# Mutating a nanobody against an archaeal Roadblock/LAMTOR2 protein

The starting design is a 125-residue nanobody (VHH) directed at a Roadblock/LAMTOR2 domain-containing protein from a Thermoprotei archaeon. All structures and binding effects here are computed predictions, not experimental findings.

Target: MSSRYDQMKETLLKLIKDNPHIDFAEIVSTDGLPIISSIDSPEEESKIAAMAAAISGVAERFATELKKGKIDQVSLFADNGGVIIVSITPEAYLAVTFTAGAKLGLILHDINMTRRKLSEFMS

Starting nanobody: QVQLVETGGGLVQAGGSLRLSCAASGRIDDILVMAWFRQAPGTEREFVALISGDGRTHYADSVKGRFVISRDNDKNMAYLQMNSLKSEDTAIYYCGAFILVPTPGGKKIKLKRYWGQGTQVTVSS

The two are predicted to dock like this:
Amino acid sequence: MSSRYDQMKETLLKLIKDNPHIDFAEIVSTDGLPIISSIDSPEEESKIAAMAAAISGVAERFATELKKGKIDQVSLFADNGGVIIVSITPEAYLAVTFTAGAKLGLILHDINMTRRKLSEFMS
Amino acid sequence: QVQLVETGGGLVQAGGSLRLSCAASGRIDDILVMAWFRQAPGTEREFVALISGDGRTHYADSVKGRFVISRDNDKNMAYLQMNSLKSEDTAIYYCGAFILVPTPGGKKIKLKRYWGQGTQVTVSS
């Protein structure tokens, strides 16, 4: 099947394949629903979607309160890796998780190329 | 131009079953997700079940094991089979979808969220 869904999922899978430290990528609605995911784990898909939307919602509120406009990116760095969430459209984010040791400049470049490609499917 | 229409709601006794249908019509490029939500009076709309374009399903804990979502991609239909119904399942059930639609002129594709009008499900004791 060569649907637009399939093409977008292949785009997420390519991001994973090209970046050994990226372990998960998901397109998430702004209200926390998993739209397309790189893995087939319903519980993980739903948990990450809900958390990505919650973090981004708070970030959006903060940016609005400080008159900075719409959020573009949220980045979270922890002891064993991190999460990067970028806007694709007003309806959707790309959420990406990665392990420790990732070269941040490289993964950010590929994440941004991926969101640009996804945006072409979605706007 | 895109429209979601729910059917299959009604009155049913506790322990019974109902099957809801949602039909998407109009100019559609692809449907990424079809989902069911419900809302009882005085509450917020709550997630019930979701099915992705590749058939993966997600359920709220309150319905897991009793409800089954499915879809027919050729007909742009989603279905919710509701078994072992309880009075707590009484609500208006809304079909929702994330749909890729062509813009006027057809040059671009946009992601849009759509809701149906809702169908009442009432579970009596």

Residues are numbered sequentially along each chain, not by an antibody scheme. CDR1 lies against the target's N-terminal helix at R4, Y5 and M8, while framework residues F37 and F47 cover target L33. CDR2 contacts target Y5 and extends to D40, P42, E45 and S46. CDR3 touches target I35 and pairs its backbone with the target's C-terminal M122 and S123.

Each candidate carries mutations in the nanobody and is compared with the parent sequence, the best design up to that point.

## Candidate 1: D29E/L50G/L100R

D29E/L50G/L100R is predicted to destabilize the complex severely. Position 29 in CDR1 loses its salt bridge to target R4, and glycine at 50 in CDR2 gives up the contact with target L33. In CDR3, L100 lay against target R4 and M122, whereas arginine puts a positive charge beside R4. Nanobody D30 also loses its hydrogen bonds to the target backbone. Repulsion and lost packing are both plausible causes.

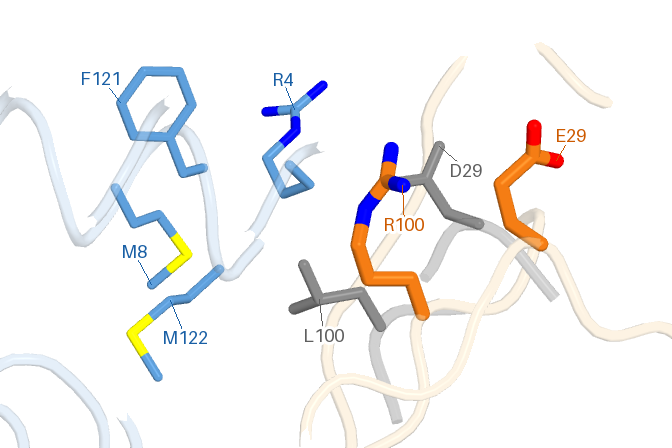
L100R and D29E near target R4, M8, F121 and M122, with old side chains gray, new ones orange and target residues blue. Here and below, any dashes link polar atoms that lie close in one sampled model; the text counts only contacts that most of the models share.

## Candidate 2: S52I/G53Y/R113Y

With S52I/G53Y/R113Y, the nanobody is far less likely to bind, by the model. In the parent, CDR2 residues S52 and G53 sit by target Y5, and R113 in CDR3 forms a salt bridge with target D31. The mutant cannot be placed reliably, so crowding around Y5 is only a guess.

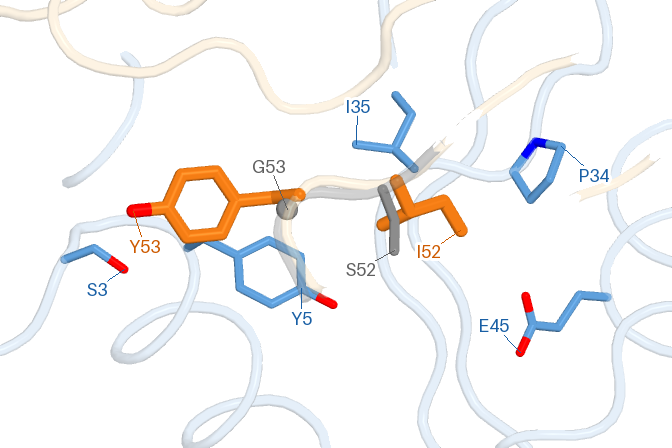
S52I and G53Y with target Y5, P34 and I35.

## Candidate 3: D30N

D30N leaves predicted affinity essentially unchanged. The CDR1 aspartate hydrogen-bonds to the backbone of target R4 and Y5, while asparagine only grazes that region. Those bonds seem to contribute little as aspartate makes them. The starting design remains the parent.

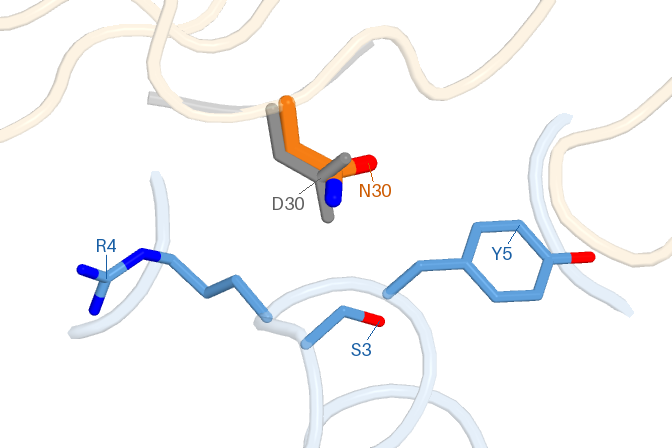
D30N beside target S3, R4 and Y5.

## Candidate 4: R113K

The calculation is indifferent to R113K. Lysine preserves the positive charge and the salt bridge to target D31, so the swap does not test whether that bridge matters. It is not kept.

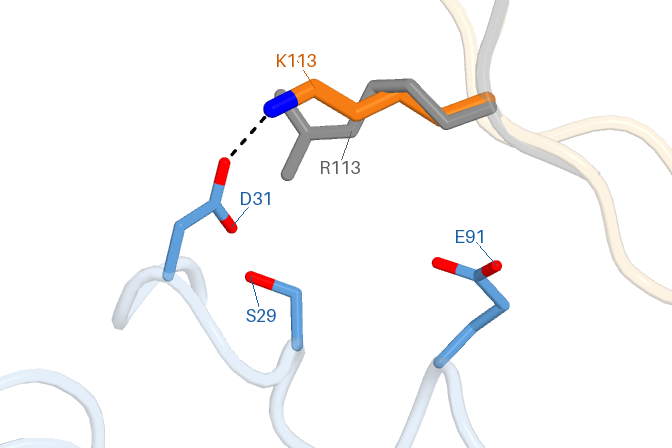
R113K with target S29, D31 and E91.

## Candidate 5: D29F/L32W

Predicted affinity decreases sharply with D29F/L32W, and no dependable binding geometry emerges. Phenylalanine cannot reproduce the salt bridge to target R4. Nanobody L32 nestles among target Y5, M8 and I35, where tryptophan may be too bulky, although neither mutation is tested alone.

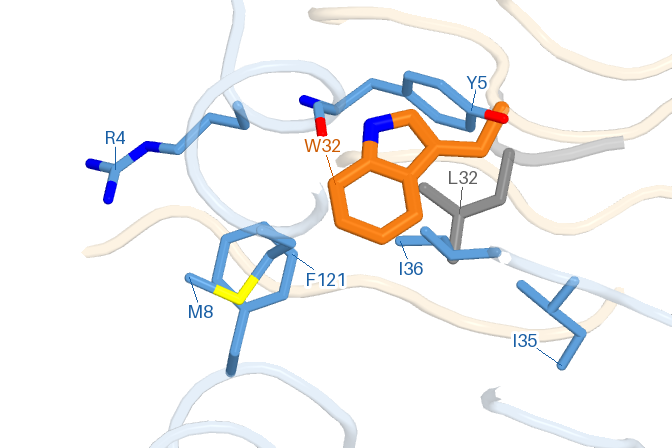
L32W among target Y5, M8 and I35.

## Candidate 6: L50H

L50H is predicted to impair binding. Histidine still touches target L33 and adds P34, but nanobody H58 loses its own contact with P34 and its hydrogen bond to target S46. A polar ring probably suits this hydrophobic patch less well than leucine and disturbs its neighbor.

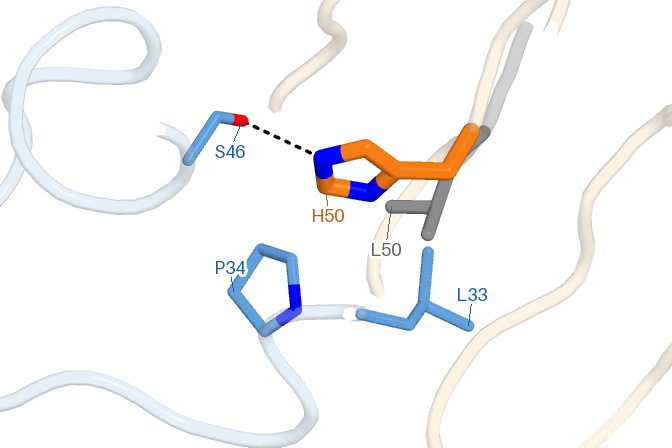
L50H with target L33, P34 and S46.

## Candidate 7: V33A/F98H/I109V

V33A/F98H/I109V has no appreciable effect on predicted binding. Alanine in CDR1 loses contact with target I35, while histidine in CDR3 lies against target S29 and I35 as phenylalanine did. V109 retains the backbone hydrogen bond to target S123 and touches R4 and F121. Small gains and losses may cancel, and the parent stays.

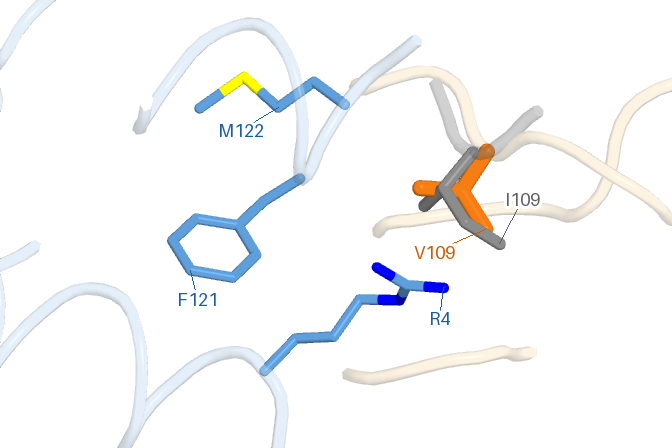
I109V near target R4, F121 and M122.

## Candidate 8: D30Q/V33T/L100P

The calculation strongly disfavors D30Q/V33T/L100P. In the parent, these positions meet the target's R4 and Y5 backbone, I35, and R4 and M122, respectively. The mutant has no trustworthy placement. Since changes at 30 and 33 were tolerated earlier, suspicion falls on proline, which could distort CDR3, but this is not isolated.

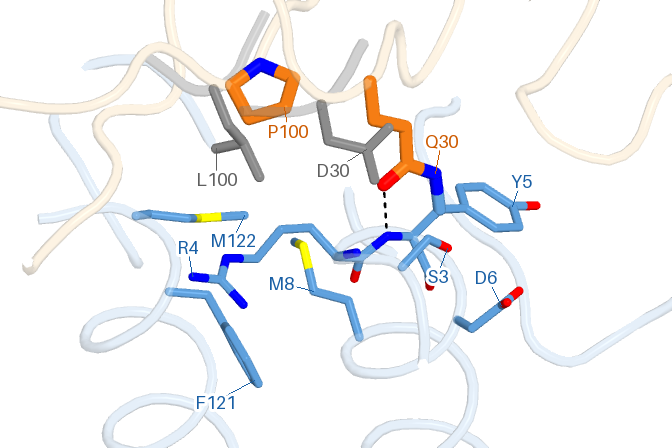
D30Q and L100P with target R4, Y5 and M122.

## Candidate 9: D54S/L100R

D54S/L100R is predicted to impair binding severely, and the model finds no consistent way to seat it. D54 in CDR2 hydrogen-bonds to target Y5 and pairs with target K9, and serine removes its charge. Arginine at 100 may again be repelled by target R4.

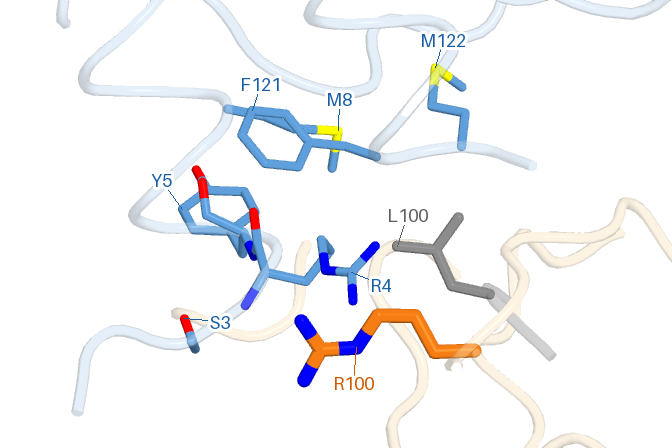
L100R near target R4, M8, F121 and M122.

## Candidate 10: L111M

With L111M, the nanobody is about as likely to bind as before, by the model. Methionine in CDR3 keeps the contacts with target E91 and M122 and reaches I35. However, its backbone hydrogen bond to M122 disappears, and nanobody V33 loses touch with target I35. The exchange looks even and is not carried forward.

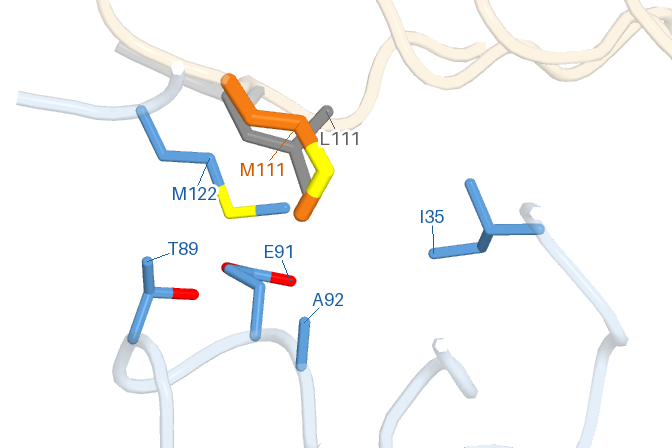
L111M with target I35, E91 and M122.

## Candidate 11: D30E

D30E is predicted to stabilize the complex. Glutamate keeps the hydrogen bonds to the backbone of target R4 and Y5, adds one to S3 and rests against R4. Exposed backbone amides at the start of a helix welcome a carboxylate, and the extra methylene probably lets this one sit better than aspartate's. This becomes the parent sequence.

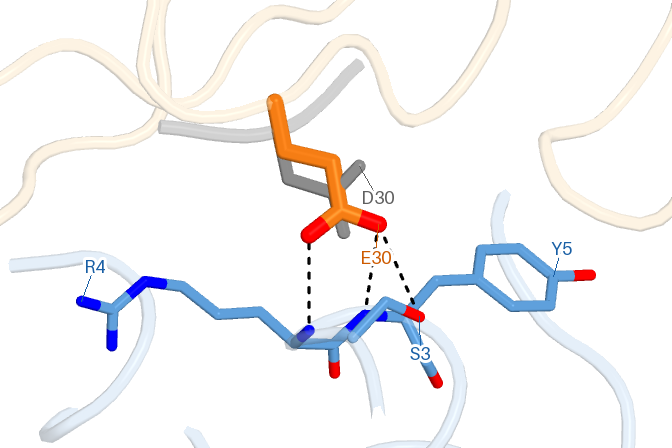
D30E beside target S3, R4 and Y5.

## Candidate 12: S52P/G53L

Predicted affinity decreases with S52P/G53L. Leucine gains contact with target Y5, but proline only brushes the tyrosine that serine lay against, and nanobody D29 no longer rests on target R4. Proline may reshape CDR2 at a cost that the new contact cannot repay.

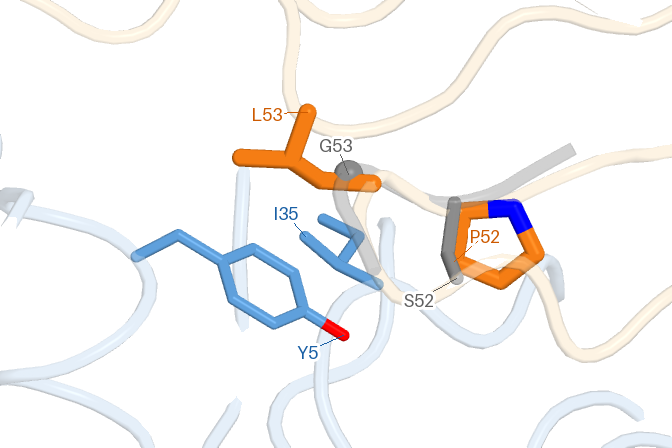
S52P and G53L with target Y5 and I35.

## Candidate 13: H58F/L100V

H58F/L100V is heavily disfavored by the calculation. Phenylalanine in CDR2 still covers target P34, P42 and E45, but cannot make histidine's hydrogen bonds to E45, S46 and the P42 backbone. The shorter valine loses hold of target R4 and M122. Either loss could explain the result.

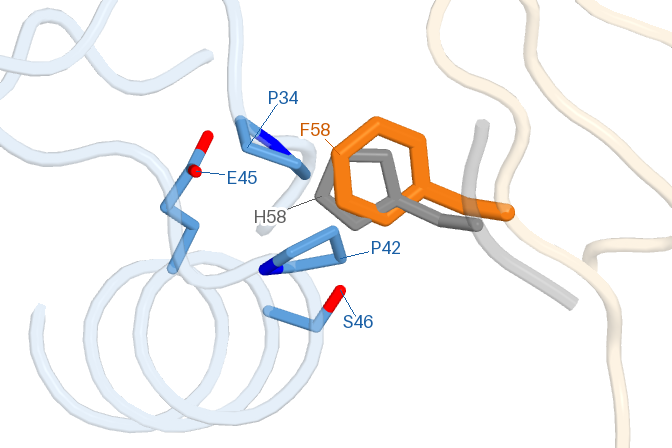
H58F with target P34, P42, E45 and S46.

## Candidate 14: D29Y/I109P/R113F

D29Y/I109P/R113F is predicted to improve binding. Tyrosine replaces the salt bridge to target R4 with a hydrogen bond and stays against that side chain. Proline preserves isoleucine's contact with R4 and backbone hydrogen bond to target S123, and may stiffen CDR3. F113 abandons arginine's interactions with target T30, D31 and E91, which therefore look dispensable.

Elsewhere, nanobody R56 and K108 gain hydrogen bonds to the target backbone at I39 and S119, respectively, while nanobody L111 loses its backbone bond to M122. No single mutation can be credited, and all three enter the parent sequence.

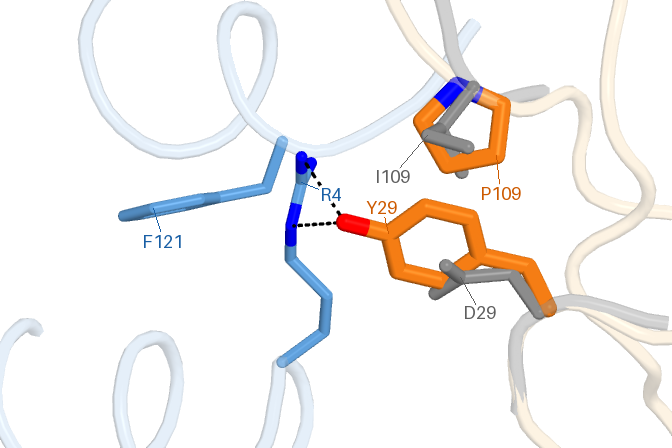
I109P and D29Y near target R4 and F121.

## Candidate 15: P109L/K110E

P109L/K110E makes the nanobody much less likely to bind, by the model. Leucine keeps the backbone bond to target S123 but leaves R4, and position 110 has only marginal contact as either residue. Nanobody K108 loses its hold on target S119 and M122, and nanobody Y29 its hydrogen bond to R4. The loop may loosen without proline, or glutamate may be unwelcome near the target's C-terminal carboxylate.

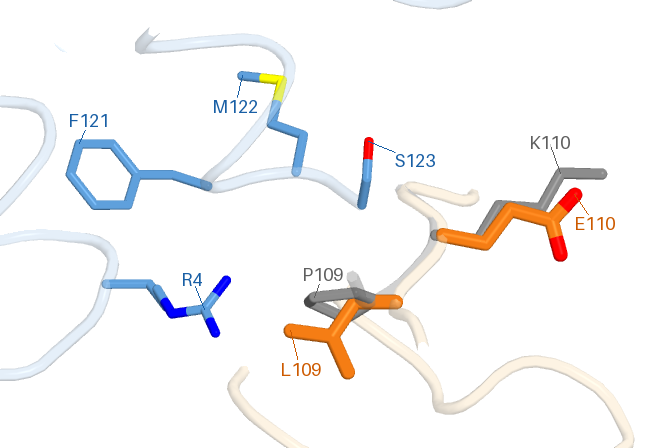
P109L and K110E with target R4, M122 and S123.

## Candidate 16: Y29E/G53R

Predicted affinity increases with Y29E/G53R. Glutamate restores a salt bridge to target R4, and arginine lies against target Y5, which glycine hardly reached. Both contacts could contribute, and both mutations are kept. Since E29 also appeared in candidate 1, that loss probably owed more to the accompanying mutations. Likewise, position 53 can take a large side chain, at least with S52 intact.

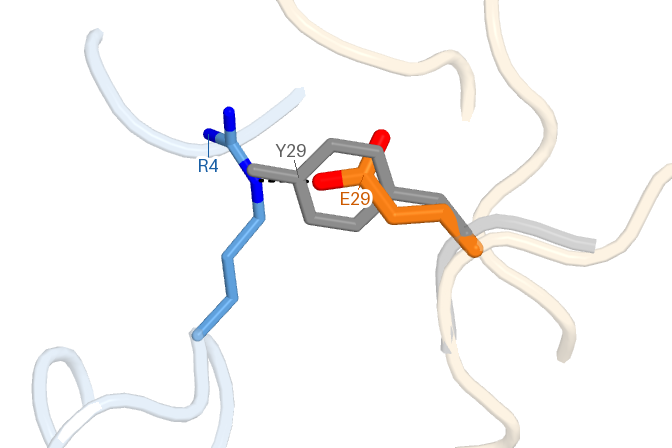
Y29E beside target R4.

## The final design and what the target favors

Candidate 16 is the best design overall. It differs from the start by D29E/D30E/G53R/I109P/R113F and is predicted to bind much better, with a confidently modelled interface.

Final nanobody: QVQLVETGGGLVQAGGSLRLSCAASGRIEEILVMAWFRQAPGTEREFVALISRDGRTHYADSVKGRFVISRDNDKNMAYLQMNSLKSEDTAIYYCGAFILVPTPGGKKPKLKFYWGQGTQVTVSS

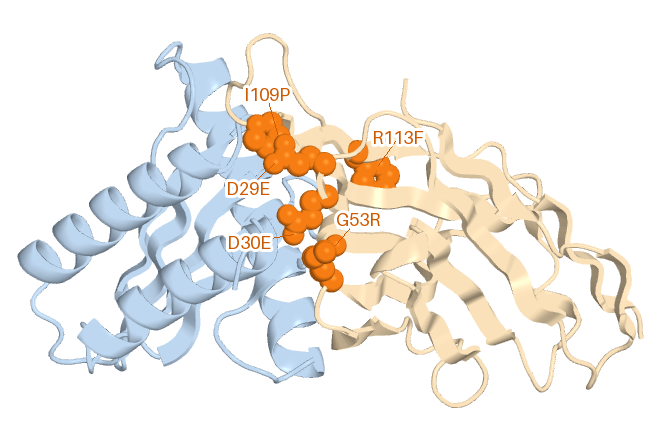
The whole final complex, with the target pale blue, the nanobody pale orange and side chains that differ from the start as orange spheres.

At the target's N-terminal helix, the predictions favor glutamate at nanobody position 30, the only improvement traced to a single mutation. Position 29 works with side chains that can pair with or hydrogen-bond to target R4. Target Y5 is surrounded by nanobody L32, S52, R53 and D54, the last also pairing with target K9.

Target L33 and I35 form a hydrophobic patch covered by nanobody L32, V33, F37, F47, L50 and F98, with leucine preferred over histidine at 50. Beside it, nanobody H58 offers a ring that can hydrogen-bond to target E45 and S46, and R56 a positive charge for target D40 and E45. At the target's C-terminus, the best design uses leucine at 100 against M122, lysine at 108 and backbone pairing through P109 and L111. A charge at 113 appears unnecessary.

The calculations argue against shrinking L100 or making it arginine or proline, replacing S52, enlarging L32, removing the polar groups of D54 or H58, and pairing P109L with K110E. These warnings come from combined mutations, so the share of each position remains uncertain.